# Tuning a nanobody against a DUF2283 protein

The surface in question mixes charged side chains with hydrophobic ones. A binder has to cover the greasy parts without burying a charge that has no partner, and it has to do so with flexible loops. The target is a DUF2283 domain-containing protein from Actinomycetota, possibly just one domain of it, and the binder is a nanobody.

Target: MHEINVSVVSAEEASYGVAELWSDGRLIGFTQFDDGDLMLRIEPRDDGAAVVIGAHGLADALAEANRLLASY

Starting nanobody: EVQLVESGGGLVQTGGSLRLSCTASGSLSDIYYMGWYRQVPGTQYELVAGITLSGRTEYEDSVKGRFTISRDNAKNTLYLQMNSLKPEDTGMYYCAGSDLKLRTRSWGQGTQVTVSS

The predicted pose of the binder on its target:
């Protein structure tokens, strides 16, 4: 099971709403504010295959992203 | 619109090294995630290496320990240092970036890397 680790590394990134989502040393994506909403941008990887992410892990990661971003 | 231009490709023997550069027409400080991708003709693109604005990196397993991605935001340039090159590293190499402000993804036109045995 690969956990999703969340980080916000600077106040500047936090001002854009950026929280990085990492799993197994790989960037899954990052959040970003869009018109007051927090959106998730999933980075494309290989061959056009579907990106498959554990639903509970993603939910936990997004909750953590919100908590970390609010602390700034 | 940000334009990305790759350079530094070429022909090199197995075991050799190349350094790829990717220069942006706009400020790299607005491009959060950048990466080097490669394609062998007739295949899909694959991520070779990626780097965030904060400097965190990731690498495809087959290049880990041999390739190093870096960015110099003051020079608006992304680099890929490729050491211990193998014939299977042959391909067209592209840089790409995700722009935070424009919310777009930009791609370069590519630079060819050919590794002879």

Every structure and binding outcome here is a computational prediction, not a measurement. Numbering runs sequentially along each chain, not by an antibody scheme. Each round mutates the baseline, meaning the best design so far. The starting nanobody cannot be placed reliably on the target, so its contacts are unknown.

## Round 1: Y33A

This strips the ring from Y33 in the nanobody's CDR1. What it does to predicted binding is reduce it. The pose stays uncertain, so no particular lost contact can be blamed.

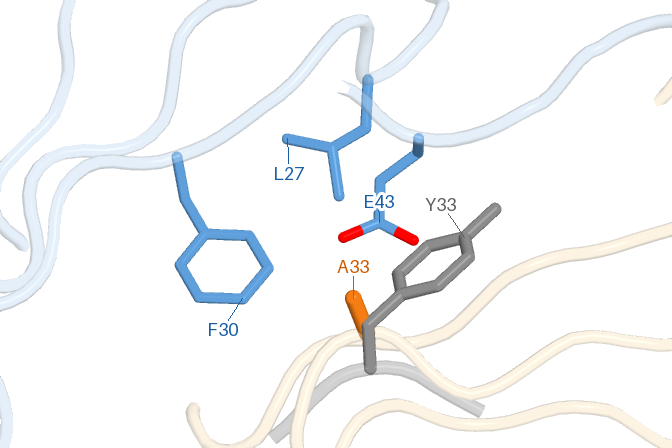
Y33A near target L27, F30 and E43, with the old side chain gray, the new one orange and target residues blue. Dashes in these pictures mark polar contacts in a single prediction; the description keeps to bonds found in a majority of the models.

## Round 2: T104R

Here a long cation replaces T104 in CDR3. Modelled binding is diminished by it. There is still no trustworthy pose to explain why, and the baseline stays.

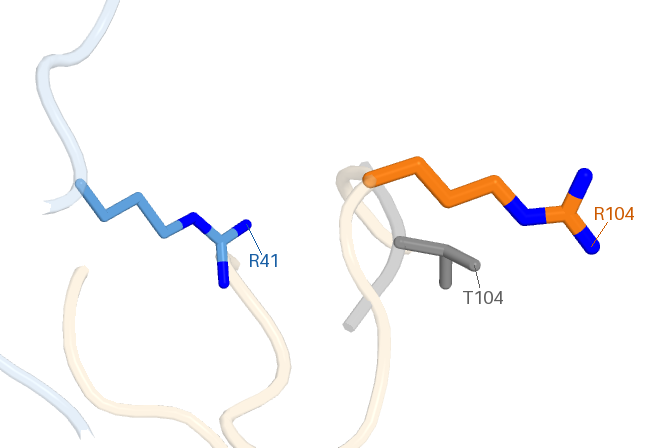
T104R beside target R41.

## Round 3: Y33D

CDR1's Y33 becomes a short acid. Against the baseline, the variant loses on predicted affinity. Its placement is unresolved, though an acid may be unwelcome on so acidic a target.

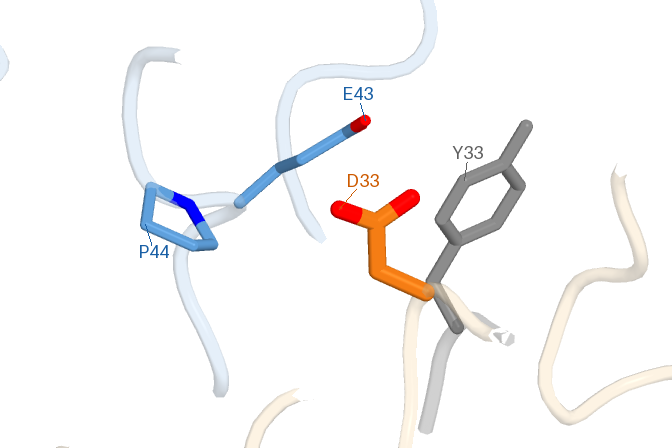
Y33D near target E43 and P44, with the old binder laid onto the new pose.

## Round 4: R105Y

This exchanges the charge of CDR3's R105 for a phenol ring. What it does to computed binding is essentially nothing. Neither design docks convincingly, and arginine stays.

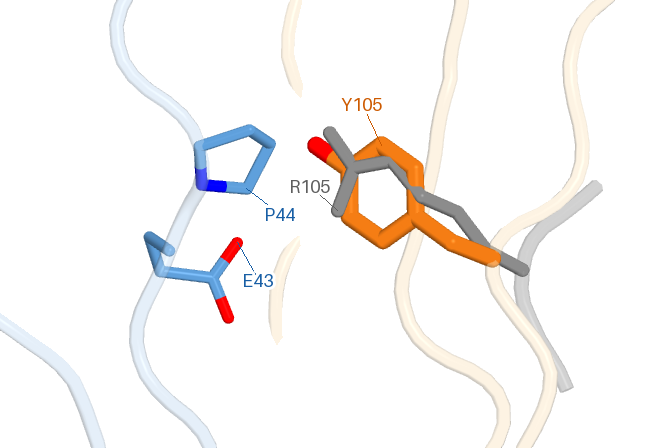
R105Y near target E43 and P44.

## Round 5: S98L

Here leucine replaces the small, polar S98 in CDR3. Predicted binding is diminished. The variant has no dependable pose either, so the cause is open.

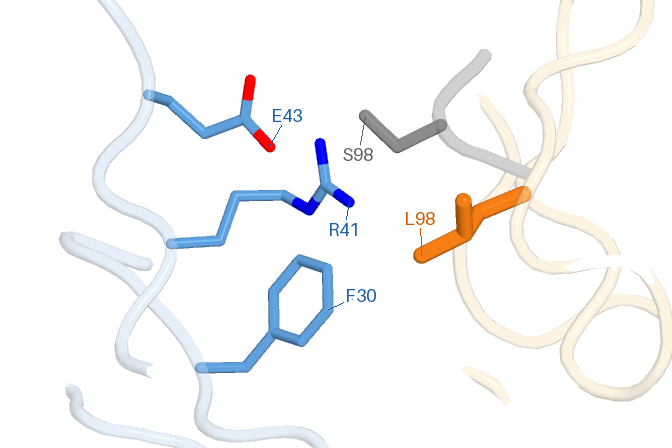
S98L among target F30, R41 and E43.

## Round 6: D99E

This lengthens the acid at CDR3 position 99 by one methylene. The variant wins on predicted affinity and becomes the baseline.

A credible pose now appears, with the backbone of E99 hydrogen bonding to target R41. That contact does not explain why the longer side chain helps. An effect on the loop's conformation is one possibility.

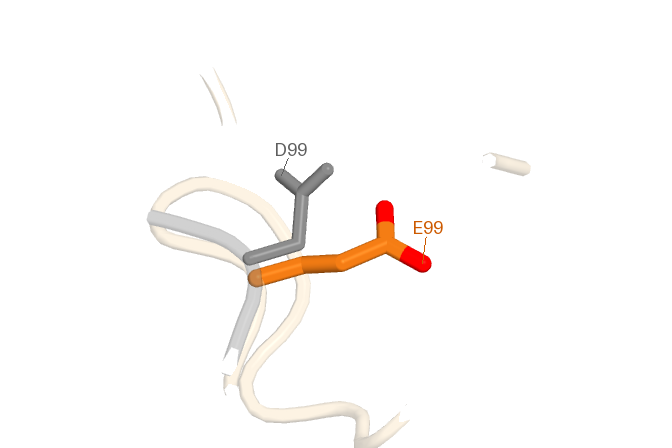
D99E, with no target residue close enough to be drawn.

## Round 7: S54P

In CDR2, S54 rests against target V9 and hydrogen bonds to target E20. What proline does to predicted binding is improve it greatly, and S54P joins D99E in the baseline.

P54 gives up the hydrogen bond but touches both V9 and E13, while nanobody framework residue Y45 reaches target D47. Proline probably stiffens the loop in a useful shape and gives V9 a better nonpolar partner.

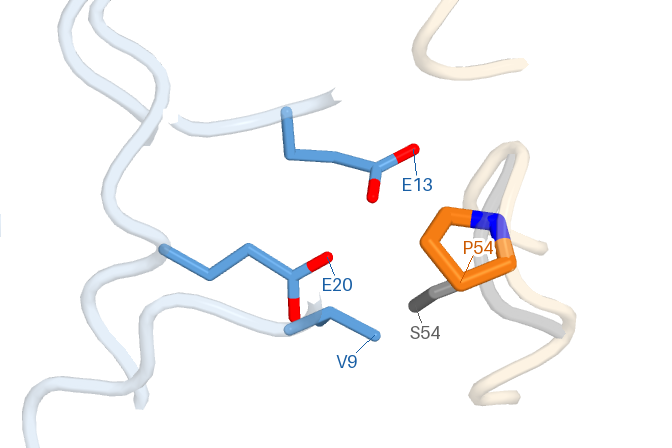
S54P with target V9, E13 and E20.

## Round 8: Y33I

Here isoleucine replaces Y33, which now lies against target L27 and E43. Modelled binding is diminished.

I33 keeps those neighbors and adds target F30, and nanobody E58 gains a salt bridge to target R26, but nanobody L47 loses target R45. Extra contacts need not mean a better fit. A branched side chain may be a poor substitute for a flat ring here.

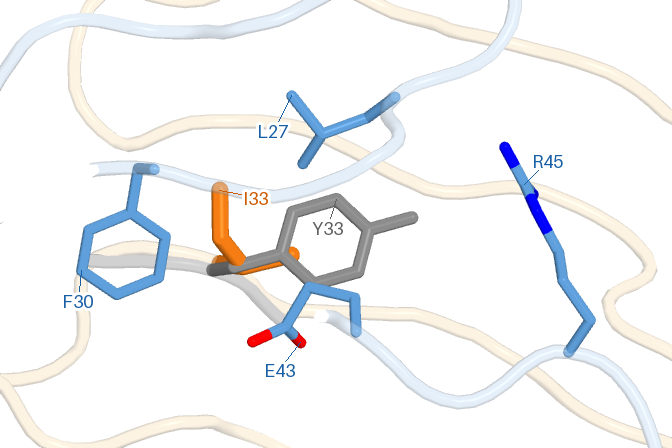
Y33I with target L27, F30, E43 and R45.

## Round 9: L53F

L53 in CDR2 only grazes target E13. With phenylalanine there, the variant loses on predicted affinity.

The ring also just brushes E13. Nanobody T52 gains a hydrogen bond to target E20, while P54 slips off E13. The added bulk seems to nudge the loop without finding anything to fill.

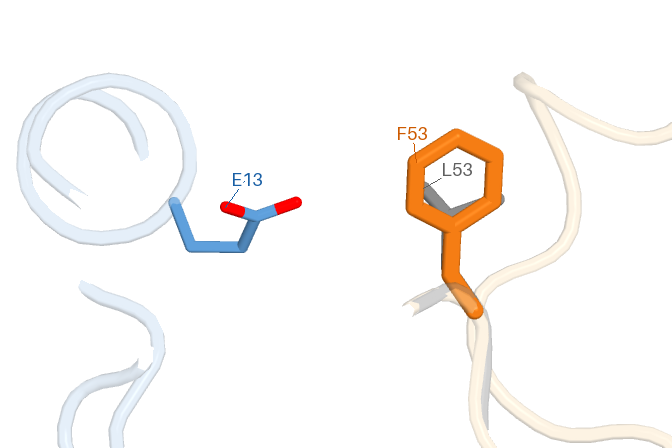
L53F beside target E13.

## Round 10: S98H

S98 sits against target F30 and hydrogen bonds to target E43. What histidine does to computed binding is reduce it sharply.

H98 hydrogen bonds to target Q32 and R41 instead, abandoning F30 and E43. The nanobody's Y45 and L47 also lose their hold on target D47 and R45. The ring likely needs more room than this spot offers, which would fit the leucine result too.

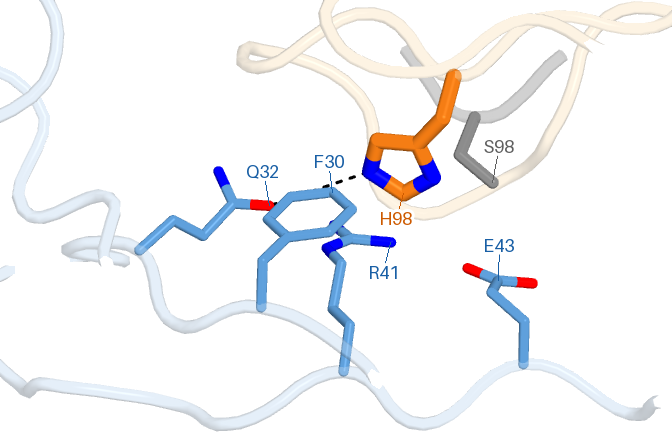
S98H with target F30, Q32, R41 and E43.

## Round 11: Y32T

Here threonine replaces CDR1's Y32, which nestles among target E13, V18, E20 and F30 and hydrogen bonds to E20. Predicted binding is severely diminished.

The variant can no longer be docked with confidence. Threonine keeps a hydroxyl, but is presumably too short to cover V18 and F30 while reaching the acid.

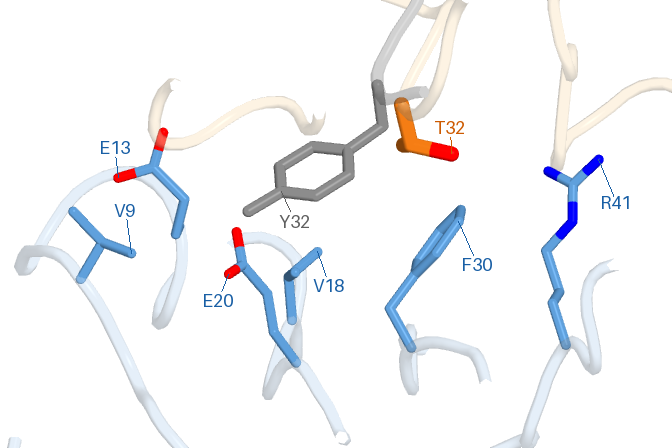
Y32T laid onto the earlier design's pose, near target V9, E13, V18, E20, F30 and R41.

## Round 12: R105F

R105 forms a salt bridge with target E43 and leans on target P44. With phenylalanine in its place, the variant wins on predicted affinity by a wide margin, and the mutation is carried forward.

F105 lies against both E43 and P44. In the nanobody framework, Y37 now meets target P44 and R45, and Y45 forms a backbone-to-backbone hydrogen bond with target D47. A ring against proline may be worth more than an exposed salt bridge, and it seems to help seat the framework. Tyrosine made no difference in round 4, but that design lacked D99E and S54P, so we cannot tell whether the hydroxyl or the background was responsible.

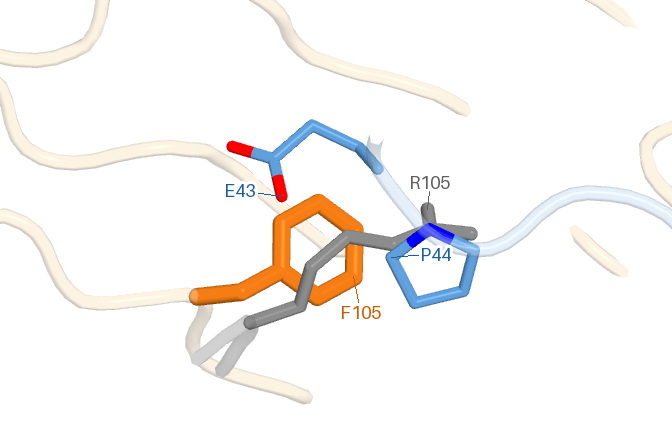
R105F with target E43 and P44.

## Round 13: Y32Q

Y32 still contacts target E13, V18, E20 and F30, with its hydrogen bond to E20. What glutamine does to modelled binding is reduce it drastically.

Q32 hydrogen bonds to E13 and E20 and still touches V18 and F30, while nanobody F105 loses target E43. Taken with threonine, this suggests that polar bonding cannot replace the broad aromatic surface.

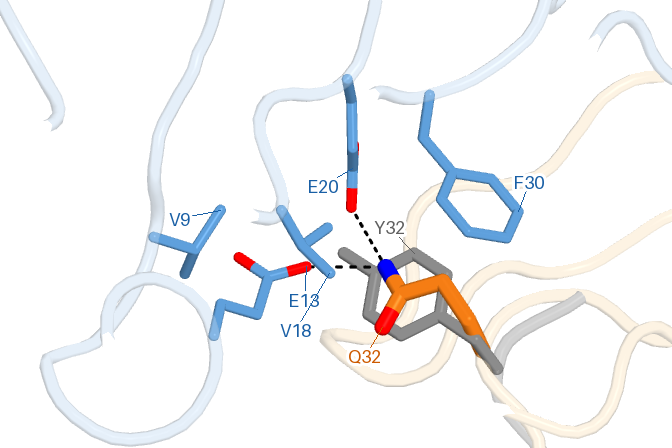
Y32Q with target V9, E13, V18, E20 and F30.

## Round 14: L100P

Here proline replaces CDR3's L100, whose backbone hydrogen bonds to target Q32. Predicted binding is greatly diminished.

No reliable pose remains. Proline has no amide hydrogen and restricts the backbone, and either feature could disrupt the bond to Q32. What suits CDR2 does not automatically suit CDR3.

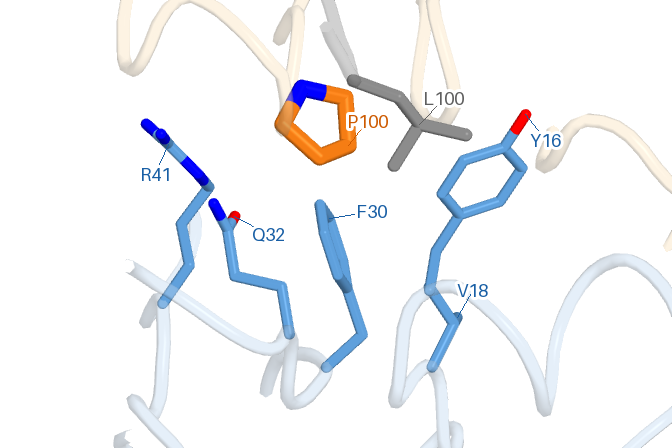
L100P near target Y16, V18, F30, Q32 and R41.

## Round 15: S98T

S98 touches target F30 and E43 and hydrogen bonds to the latter. Threonine adds just a methyl group. The variant loses heavily on predicted affinity.

T98 keeps the hydrogen bond and F30, and now presses on target R41. Meanwhile, the nanobody's Y45 and L47 lose their backbone bonds to target D47 and D46. All the larger residues tried here fare worse, so even a methyl may be enough to lever the framework away.

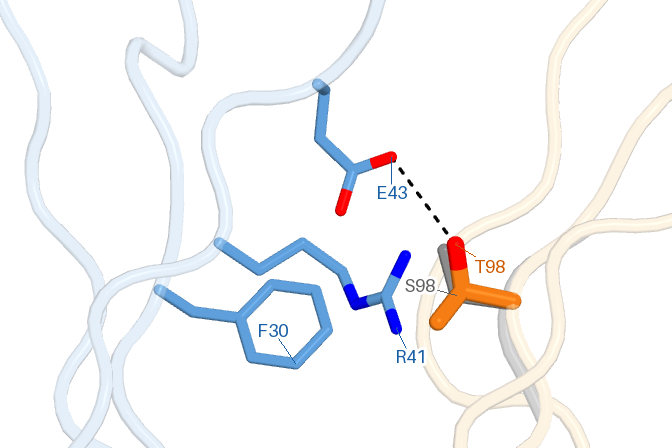
S98T with target F30, R41 and E43.

## Round 16: F105I

F105 covers target E43 and P44. What isoleucine does to computed binding is reduce it.

I105 retains only P44, and nanobody Y37 loses target R45. Hydrophobicity alone appears insufficient, and the ring's breadth probably matters.

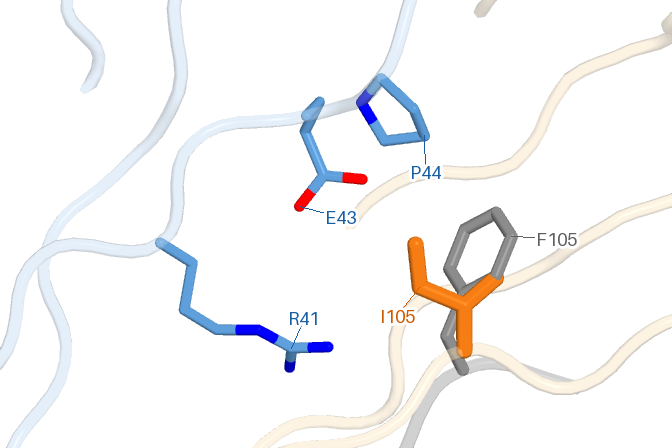
F105I with target R41, E43 and P44.

## Round 17: Y33K

Here lysine replaces Y33, whose only contact in this baseline is target L27. Predicted binding is strongly diminished.

K33 keeps L27 and forms a salt bridge with target E43, but nanobody S98 and F105 lose their packing against E43, and W107 loses target P44. Lysine may pull E43 away from better partners. Since alanine, aspartate and isoleucine also fall short, losing the ring is probably part of the cost.

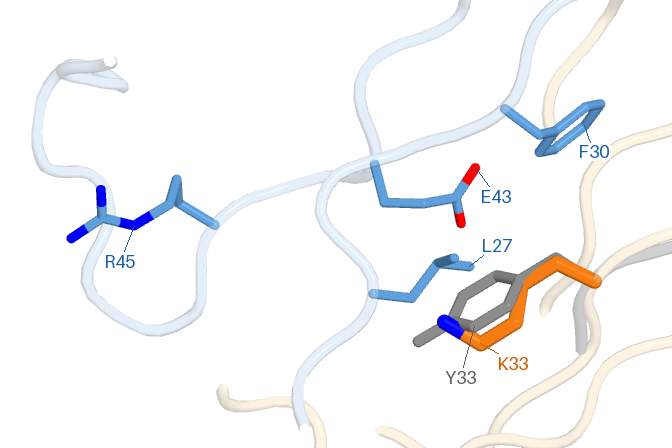
Y33K with target L27, F30, E43 and R45.

## Round 18: E58Y

CDR2's E58 forms salt bridges with target R26 and R45, hydrogen bonds to the backbone of target L27, and touches W22. With tyrosine there, the variant loses badly on predicted affinity.

Y58 contacts only R26, and nanobody Y37 comes away from target P44 and R45. A neutral ring presumably cannot hold the arginines as a carboxylate does.

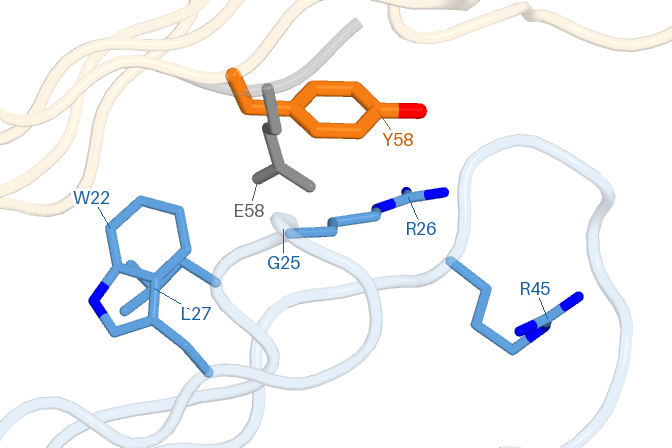
E58Y with target W22, G25, R26, L27 and R45.

## What this target wants

The best design carries S54P, D99E and R105F. It has a confidently modelled interface and is predicted to bind far better than the start.

Final nanobody: EVQLVESGGGLVQTGGSLRLSCTASGSLSDIYYMGWYRQVPGTQYELVAGITLPGRTEYEDSVKGRFTISRDNAKNTLYLQMNSLKPEDTGMYYCAGSELKLRTFSWGQGTQVTVSS

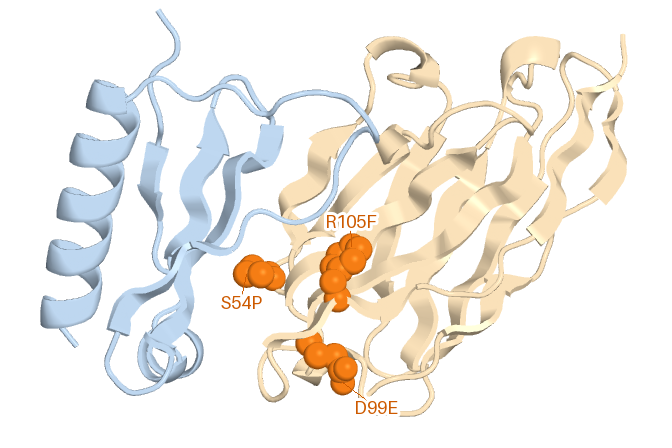
The whole final complex, with the target pale blue, the nanobody pale orange and side chains that differ from the start as orange spheres.

The predictions favor aromatic rings at particular nanobody positions: Y32 over target V18 and F30 with a hydrogen bond to E20, Y33 against target L27, and F105 against target E43 and P44. They also favor an acid at 58 between target R26 and R45, a small serine at 98 bonding to target E43, proline at 54 beside target V9, and glutamate over aspartate at 99.

The backbone of CDR3 bonds to target Q32 and R41, and nanobody R103 pairs with target D34. Framework residues Y37, Q44, Y45, L47 and W107 hold the target loop from P44 to D47. R103 and these framework positions are untested by mutation.

The predictions argue against extra bulk at 53 or 98, proline at 100, and giving up the rings at 32, 33 and 105 or the acid at 58. Arginine at 104 also fares poorly, though only the starting design tests it. Treat a new hydrogen bond or salt bridge with caution when it costs packing elsewhere.